# Antibody mutations against a zinc/iron-chelating domain-containing protein

Target, a zinc/iron-chelating domain-containing protein from Planctomycetota: MTRVLATQLLSPHLAPGRECGSCTACCSVLAIVELQKPQRRACDHLCRSGCGIYAARPASCREFHCLWLRGALDADESLRPDRLGVMFDHFVMAGSEESHLIAFELWPDAFDAPLVQSLLTELTQTRDVHLSYRDGRWSTLQH

Starting Fv, with heavy (HC) and light (LC) chains each numbered sequentially: VH: QVQLVESGAEVKKPGSSVKVSCKASGGTFNRLLISWVRQAPGRGLEWMGRFKPRKDTPNYAQNFPGRVTITADKSTSTVYMELRSLTSDDTAVYYCARINGDLGFDVWGQGTMVTVSS VL: AIRMTQSPSTLSASVGDRVTITCRASQTIGYFLAWYQQKPGKAPKLLIYDASILRSGVPSRFSGSGSGTEFTLTISSLQPDDFATYYCQQVLRLSPFTFGQGTRLEIK

The predicted pose of the binder on its target:
């Protein structure tokens, strides 16, 4: 498994007042080239209190911020990935330069929740949203 | 790379209509989202509406009630904006632009000057 | 609709100056903010998206910062090519998209 759908780390910025807290969703779902970690495999460095190598994280991990951390979603912690069951990320397609989103399902049937369906409908108005299911399926909500 | 080329300048009388075209090239027409934005001389940018070719669906700004129609011709990869019941306040440059998700309006047409005078 | 307010409306500066233009949203927009440069007779040109990310080809003297409701565009060392009008735009709400009223940057 290579990088997640040609995902590009667009910005290392973090919205003021946002932090992961106890959320480790990205440690489970993202492929990390520096660690040879495939997508959707829990990171070998994950422990009870979070990342066991936090201070020495690879660049990919240090520079990754999900849409909630970046302030693209409301500050409500119910939208944090570990509370919502879905982690959103943004990428720009190489070549076409089109803006896309990917939504990672963290729990069984997380996409069926009314709050998630409302978010997906809103986000899909101007860009495609690619759904990554826990079982390895993909589908695309076209804008 | 997507490019947008607009129709030429227009001089119109009050009460008439104008239809500006925006021809897209360098991409897939059904993947585009197009906004229309105008700018009166010496003034700021005013959003007029958007159009989604894949769904043949317009959405209009509320400050042009009933006066704007946005359509497309997929066979020519062209989006049209028609503004009706023109007054001198409608004298402006009319731009089409691509809406590109979180990037905003990243490709713009060159603008179409519409002058409304008696 | 989300109102976007820029300040100042006009800014006079000399080549080499550091200039800052501010943009405020009437409600939080996260990072969904774009900055445009427009020269007389030309279409606007996208400079910065996602509040802080420079579009390819934009000189590194341009930078953007902020989130939520308060945003800034900074030019670290003003060049002759930078005299133009600058607009911010929120891209969170689509109906309507809204622009700031513009900041005209003039040569002192």
């Amino acid at each position: 498994m290579t990088r997640v759908l040609a995902t590009q780390l667009l910005s290392p910025h973090l919205a003021p007042g946002r932090e992961c807290g106890s959320c480790t969703a990205c440690c489970s779902v993202l492929a990390i080239v520096e660690l040879q970690k495939p997508q959707r495999r829990a990171c070998d460095h994950l422990c009870r209190s979070g990342c066991g190598i936090y201070a020495a994280r690879p660049a990919s991990c240090r520079e990754f911020h999900c849409l909630w951390l970046r302030g693209a979603l409301d500050a409500d912690e119910s939208l944090r990935p570990d509370r919502l069951g879905v982690m959103f990320d943004h990428f720009v397609m190489a070549g076409s330069e089109e803006s896309h989103l990917i939504a990672f399902e963290l729990w069984p049937d997380a996409f069926d929740a009314p709050l998630v369906q409302s978010l997906l409908t809103e986000l899909t108005q101007t860009r495609d949203v690619h759904l990554s299911y826990r079982d390895g399926r993909w589908s695309t909500l076209q804008h | 790379q997507v490019q947008l080329v607009e129709s030429g300048a227009e001089v119109k009388k009050p009460g008439s209509s104008v239809k500006v075209s925006c021809k897209a090239s360098g991409g897939t027409f059904n993947r585009l989202l197009i906004s229309w934005v105008r700018q009166a001389p010496g003034r700021g940018l005013e959003w007029m509406g958007r159009f989604k070719p894949r769904k043949d669906t317009p959405n209009y700004a509320q400050n042009f009630p009933g006066r704007v129609t946005i359509t497309a011709d997929k066979s020519t990869s062209t989006v049209y904006m028609e503004l009706r019941s023109l007054t001198s306040d409608d004298t402006a440059v009319y731009y089409c632009a691509r809406i590109n998700g979180d990037l905003g309006f990243d490709v713009w047409g060159q603008g179409t000057m519409v002058t409304v005078s008696s | 609709a989300i109102r976007m307010t820029q300040s100042p409306s006009t800014l006079s500066a000399s080549v080499g100056d550091r200039v800052t233009i501010t943009c405020r949203a009437s409600q939080t927009i996260g990072y969904f903010l774009a900055w445009y440069q427009q020269k007389p007779g030309k279409a606007p040109k996208l400079l910065i998206y996602d509040a802080s990310i420079l579009r390819s080809g934009v000189p590194s003297r341009f930078s953007g910062s902020g989130s939520g409701t308060e945003f800034t565009l900074t030019i670290s060392s003003l060049q002759p090519d930078d005299f133009a009008t600058y607009y911010c735009q929120q891209v969170l709400r689509l109906s309507p998209f809204t622009f700031g009223q513009g900041t005209r940057l003039e040569i002192k």

All structures and binding effects here are model predictions, and experiments might show otherwise.

## The heavy-chain loops and CDR-L3

Step 1. HC L33 in CDR-H1 packs against target T126 and H143, and LC L94 in CDR-L3 also touches T126. Do HC L33Y and LC L94T leave binding intact?

Prediction: No, they impair it severely, and no reliable pose emerges. Tyrosine may be too bulky, or threonine too short, but the effects cannot be separated. The starting design remains the template for further mutations.

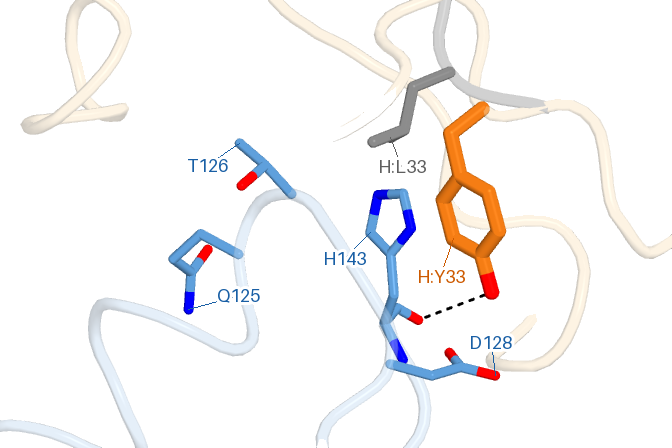
HC L33Y near target T126 and H143, with the old side chain gray, the new one orange and target residues blue. Here and below, any dashes link polar atoms that lie close in one sampled model; some don't hold up in repeat predictions, and the text doesn't count them.

Step 2. HC R31 in CDR-H1 forms salt bridges with target E98 and D128, while HC L103 in CDR-H3 grazes H90, V92, E97 and S99. How do HC R31K and L103G alter recognition?

Prediction: Recognition worsens greatly, with no dependable pose. Lysine keeps the charge but lacks arginine's broad guanidinium group, and glycine may loosen CDR-H3. Neither is kept.

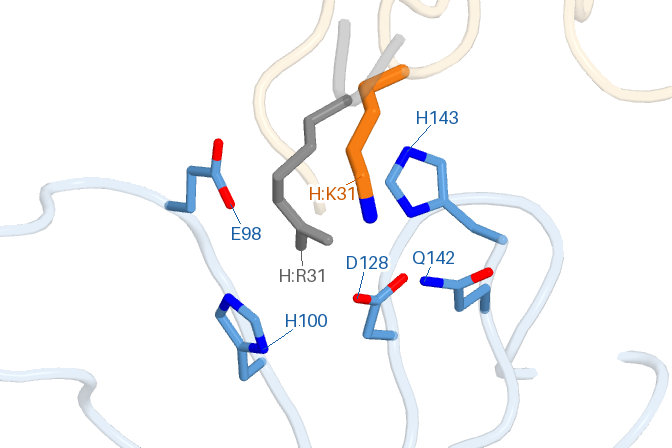
HC R31K with target E98, D128 and H143.

Step 3. HC D102 in CDR-H3 packs on target H90, makes a backbone hydrogen bond to S99 and pairs with R127. LC L94 rests on T126. In which direction do HC D102H and LC L94Q shift affinity?

Prediction: Neither; affinity is likely about unchanged. The histidine hydrogen-bonds to target H90 and the glutamine to T126, each retaining its packing. These bonds may offset the lost salt bridge. The template stays.

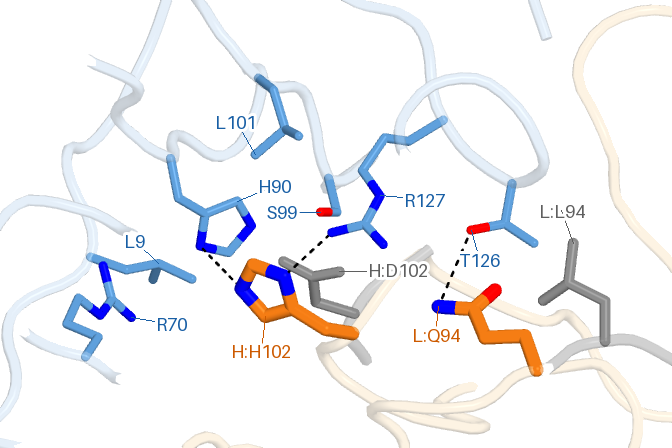
HC D102H and LC L94Q with target H90, S99, T126 and R127.

Step 4. LC L94 lies against target T126. Is LC L94W grounds for worry or for hope?

Prediction: Worry; binding worsens and the pose becomes uncertain. Since glutamine is tolerated in step 3, tryptophan's rigid bulk is a likelier problem than the loss of leucine. Leucine stays.

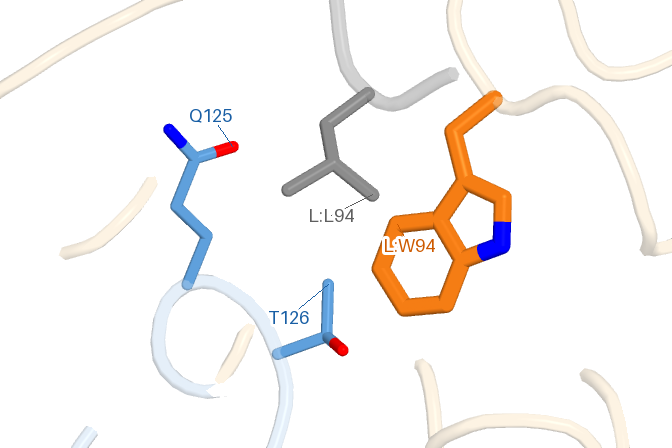
LC L94W beside target Q125 and T126.

Step 5. In CDR-H3, HC R98 brushes target S96 and E98, and HC I99 has no persistent target contact. Which way does affinity move with HC R98F and I99V?

Prediction: Sharply downward, without a credible pose. Direct contacts explain little here. An arginine at this loop's base often supports its shape, which phenylalanine might disturb. Both mutations are dropped.

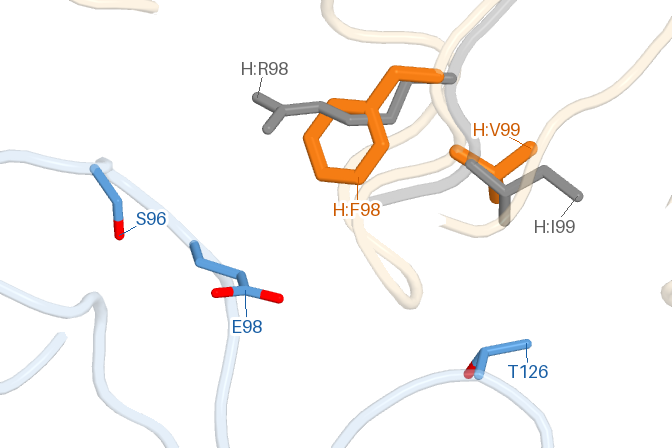
HC R98F and I99V with target S96, E98 and T126.

## CDR-L1 and the heavy-chain loops

Step 6. HC L33 packs on target T126 and H143, and LC F32 in CDR-L1 on A72. Are HC L33I and LC F32W harmful or helpful to the complex?

Prediction: Helpful. Isoleucine preserves leucine's contacts. Tryptophan keeps target A72, hydrogen-bonds to its backbone and reaches R127, as suits a larger ring with an NH donor. HC G101 also gains a backbone hydrogen bond with target T126. The credit cannot be divided, and both mutations enter the template.

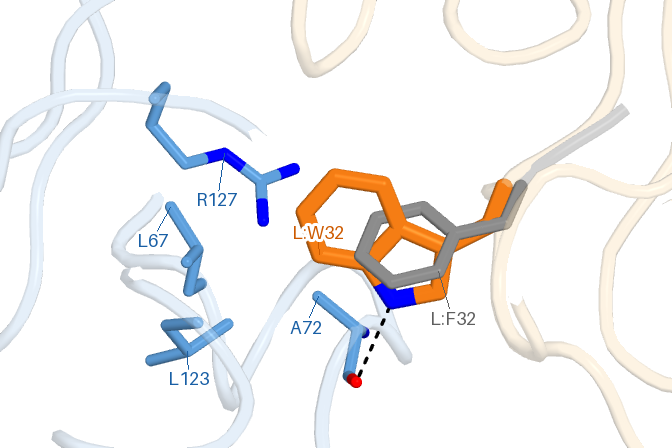
LC F32W among target A72, L123 and R127.

Step 7. HC G101 in CDR-H3 bonds backbone to backbone with target T126, and LC Y31 in CDR-L1 now packs on R70. Does binding survive HC G101L and LC Y31F intact?

Prediction: No, it suffers badly, and no pose is trustworthy. Leucine may crowd the close backbone approach, though losing the tyrosine hydroxyl could also matter. The template is unchanged.

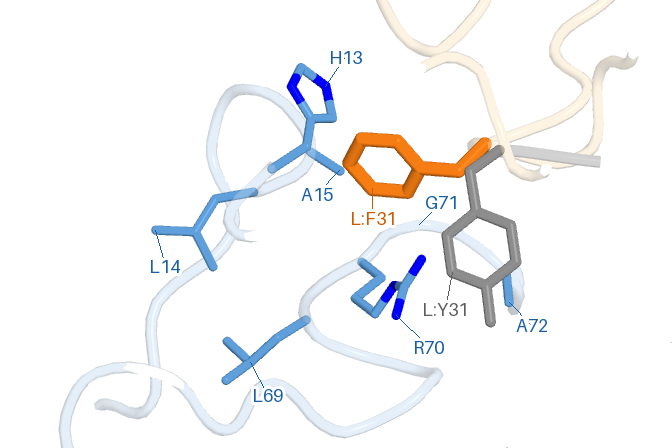
LC Y31F, laid onto the earlier design's pose, near target H13, L14 and R70.

Step 8. HC R98 skims target S96, E97 and E98, while HC D102 engages H90, S99 and R127. What do HC R98Q and D102E do to recognition?

Prediction: Recognition deteriorates greatly, leaving no convincing pose. Glutamate keeps the charge but may overreach. This is also another heavy loss involving HC R98, which suggests, without proving, that the arginine matters. Neither is retained.

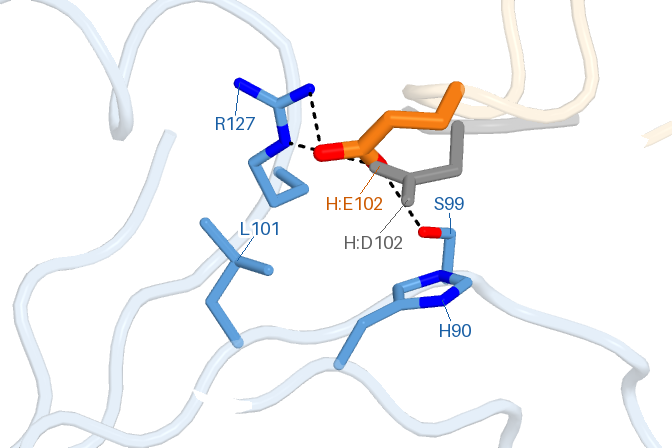
HC D102E with target H90, S99 and R127.

Step 9. HC G101 meets target T126 through its backbone. In which direction does HC G101S shift affinity?

Prediction: Downward; affinity likely drops. Serine packs on target T126 and R127, but the backbone bond disappears. HC D102 loses its packing on target H90 and backbone bond to S99, and LC W32 its bond to A72. Even a small side chain seems to displace the loop, so glycine stays.

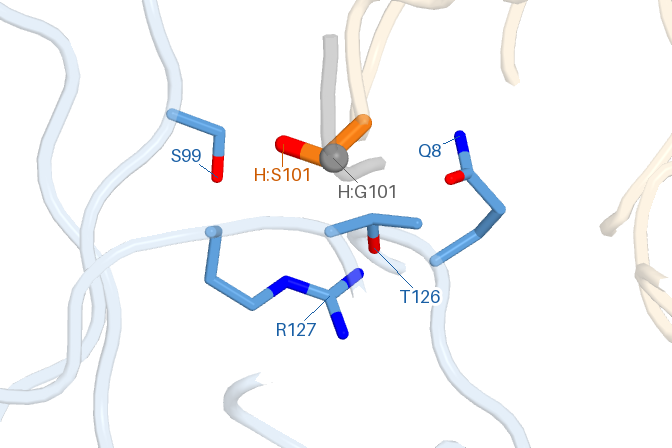
HC G101S beside target S99, T126 and R127.

Step 10. HC D102 contacts target H90, S99 and R127, whereas LC I29 in CDR-L1 has no lasting target contact. Should HC D102I and LC I29V worry or encourage us?

Prediction: They should worry us, as binding worsens. Isoleucine retains only the packing on target H90, and valine stays out of contact. HC K55 gains packing on target H143, but HC G101 and LC W32 lose their bonds to T126 and A72. Position 102 may need a polar group, which both aspartate and histidine supply. Both mutations are discarded.

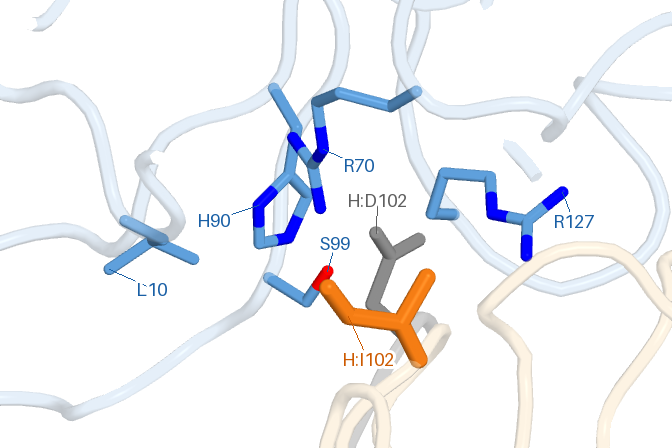
HC D102I with target H90, S99 and R127.

## CDR-H2, CDR-H3 and CDR-L1

Step 11. HC K55 in CDR-H2 only grazes target Q142 and H143, and LC Y31 packs on R70. Where does affinity go with HC K55R and LC Y31N?

Prediction: Upward. Arginine hydrogen-bonds to the backbone of target Q142 and H143. Asparagine bonds to the backbone of R70, packs on G71 and A72, and pairs its own backbone with G71. Both side chains seem suited to exposed target backbone, though neither is tested alone. LC I53 gains packing on target H13, while HC R54 loses its bond to the Q142 backbone and LC D50 its salt bridge with R70. Both mutations join the template.

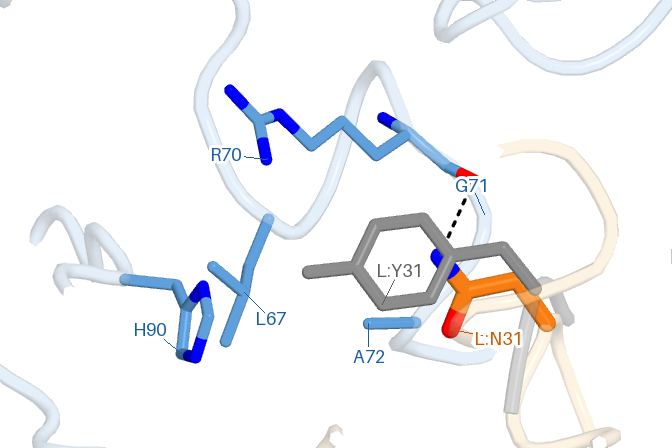
LC Y31N against target R70, G71 and A72.

Step 12. HC K52 in CDR-H2 hydrogen-bonds to the backbone of target Q125. HC N100 in CDR-H3 bonds to the backbone of E97 and S99 and packs on E98. Do HC K52Y and N100H help or harm the complex?

Prediction: They harm it greatly, and no pose is dependable. Either ring could fail to reproduce the original hydrogen-bond geometry. The template stands.

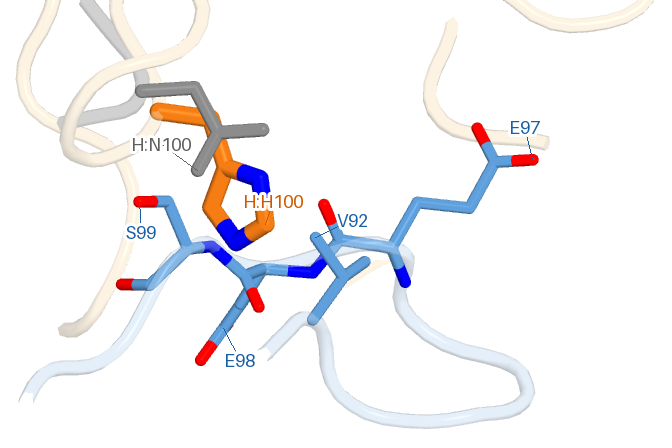
HC N100H, laid onto the earlier design's pose, with target E97, E98 and S99.

Step 13. HC D106 in CDR-H3 sits near target E97, which is also negative. Does HC D106H leave binding intact?

Prediction: No, it impairs binding. Histidine removes the like-charge pairing and packs on target E97. HC K52 gains a hydrogen bond to target Q125, and HC D102 trades its backbone bond to S99 for other bonds to H90 and S99. However, HC R31 and I99 lose packing on target E98 and T126, respectively. The aspartate may support the loop's shape, and it stays.

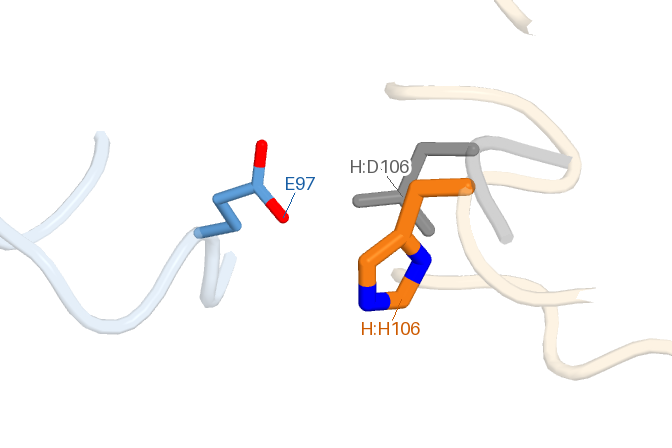
HC D106H next to target E97.

## The light-chain loops

Step 14. LC I53 in CDR-L2 packs on target H13. How does LC I53Y alter recognition?

Prediction: Recognition improves. Tyrosine keeps target H13 and both packs on and hydrogen-bonds to R70, while LC S52 also comes against H13. A long aromatic side chain with a polar tip seems to bridge the two target residues. It enters the template.

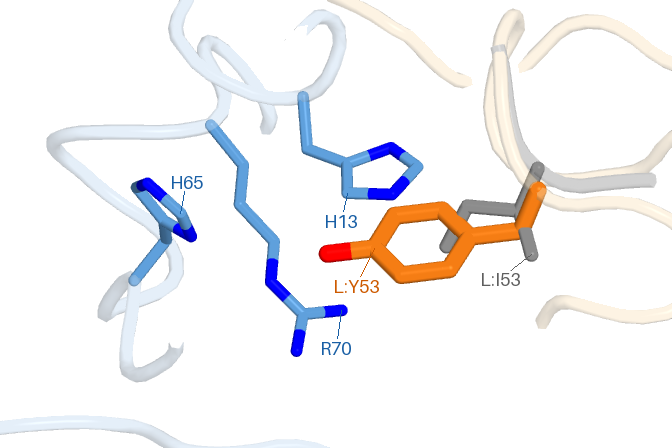
LC I53Y with target H13, H65 and R70.

Step 15. In this template, LC D50 in CDR-L2 again forms a salt bridge with target R70. In which direction does LC D50N shift affinity?

Prediction: Neither; affinity likely stays about level. Asparagine makes no stable target contact, but LC N31 gains packing on target R70 and LC S67 on A15. The salt bridge appears dispensable, perhaps because neighbours also hold R70. The template keeps aspartate.

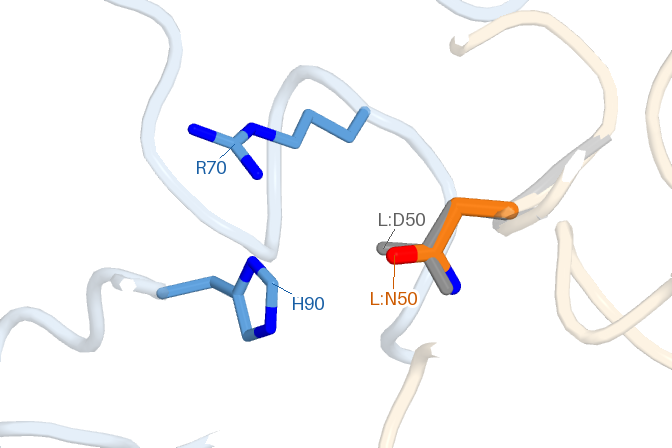
LC D50N near target R70 and H90.

Step 16. LC D50 pairs with target R70, and LC F97 in CDR-L3 lightly touches T126. Do LC D50N and F97Y together warrant worry or hope?

Prediction: Worry; binding worsens greatly. Asparagine grazes target H90 and tyrosine packs on T126. HC G101 loses its bond with target T126, LC Y53 leaves H13, and HC D102 swaps its backbone bond to S99 for other bonds to H90 and S99. Because D50N alone is neutral, F97Y is implicated, at least in this pairing, perhaps through crowding by its hydroxyl. Neither is kept.

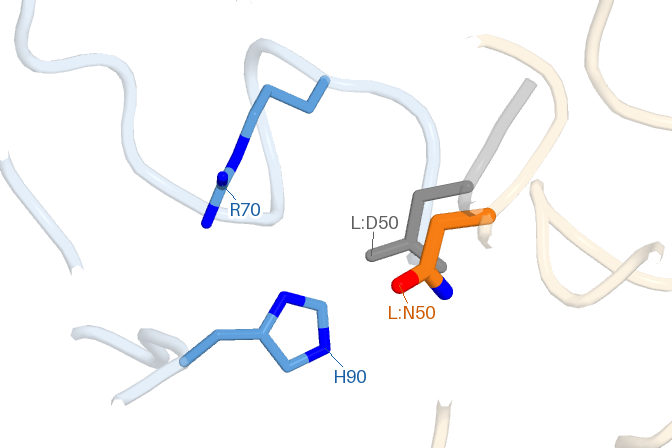
LC D50N, from the double mutant, with target R70 and H90.

## The whole interface

The best design is the template from step 14, carrying HC L33I and K55R and LC Y31N, F32W and I53Y. It is predicted to bind far better than the start, with moderate confidence in its interface.

Final sequence: VH: QVQLVESGAEVKKPGSSVKVSCKASGGTFNRLIISWVRQAPGRGLEWMGRFKPRRDTPNYAQNFPGRVTITADKSTSTVYMELRSLTSDDTAVYYCARINGDLGFDVWGQGTMVTVSS VL: AIRMTQSPSTLSASVGDRVTITCRASQTIGNWLAWYQQKPGKAPKLLIYDASYLRSGVPSRFSGSGSGTEFTLTISSLQPDDFATYYCQQVLRLSPFTFGQGTRLEIK

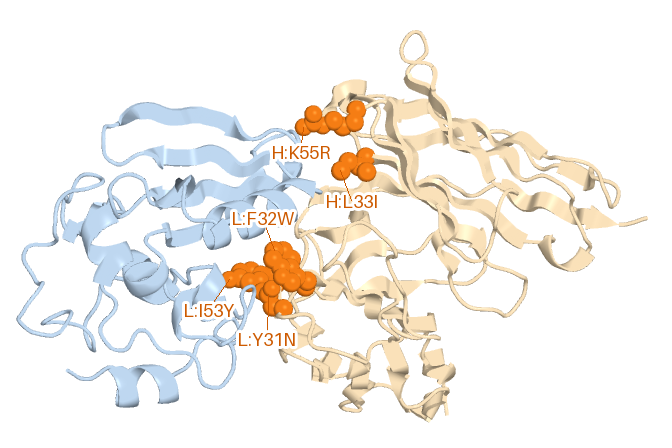
The final complex, with the target pale blue, the binder pale orange and side chains that differ from the start as orange spheres.

The predictions favor a close-fitting CDR-H3: glycine at HC 101 against target T126, asparagine at HC 100 along the E97 and S99 backbone, and aspartate, or possibly histidine, at HC 102 by H90. Around it, they favor arginine at HC 31 for target E98 and D128, an aliphatic residue at HC 33, and long basic hydrogen-bond donors at HC 52 and 55 for the backbone of target Q125, Q142 and H143.

On the light chain, they favor asparagine at 31 and tryptophan at 32 along target R70 to A72, and tyrosine at 53 between H13 and R70. The charge at LC 50 looks optional.

They disfavor added bulk around target T126, notably a side chain at HC 101, tryptophan at LC 94 and probably tyrosine at LC 97. HC D106 and probably HC R98 are best left alone, even though their direct contacts look unpromising.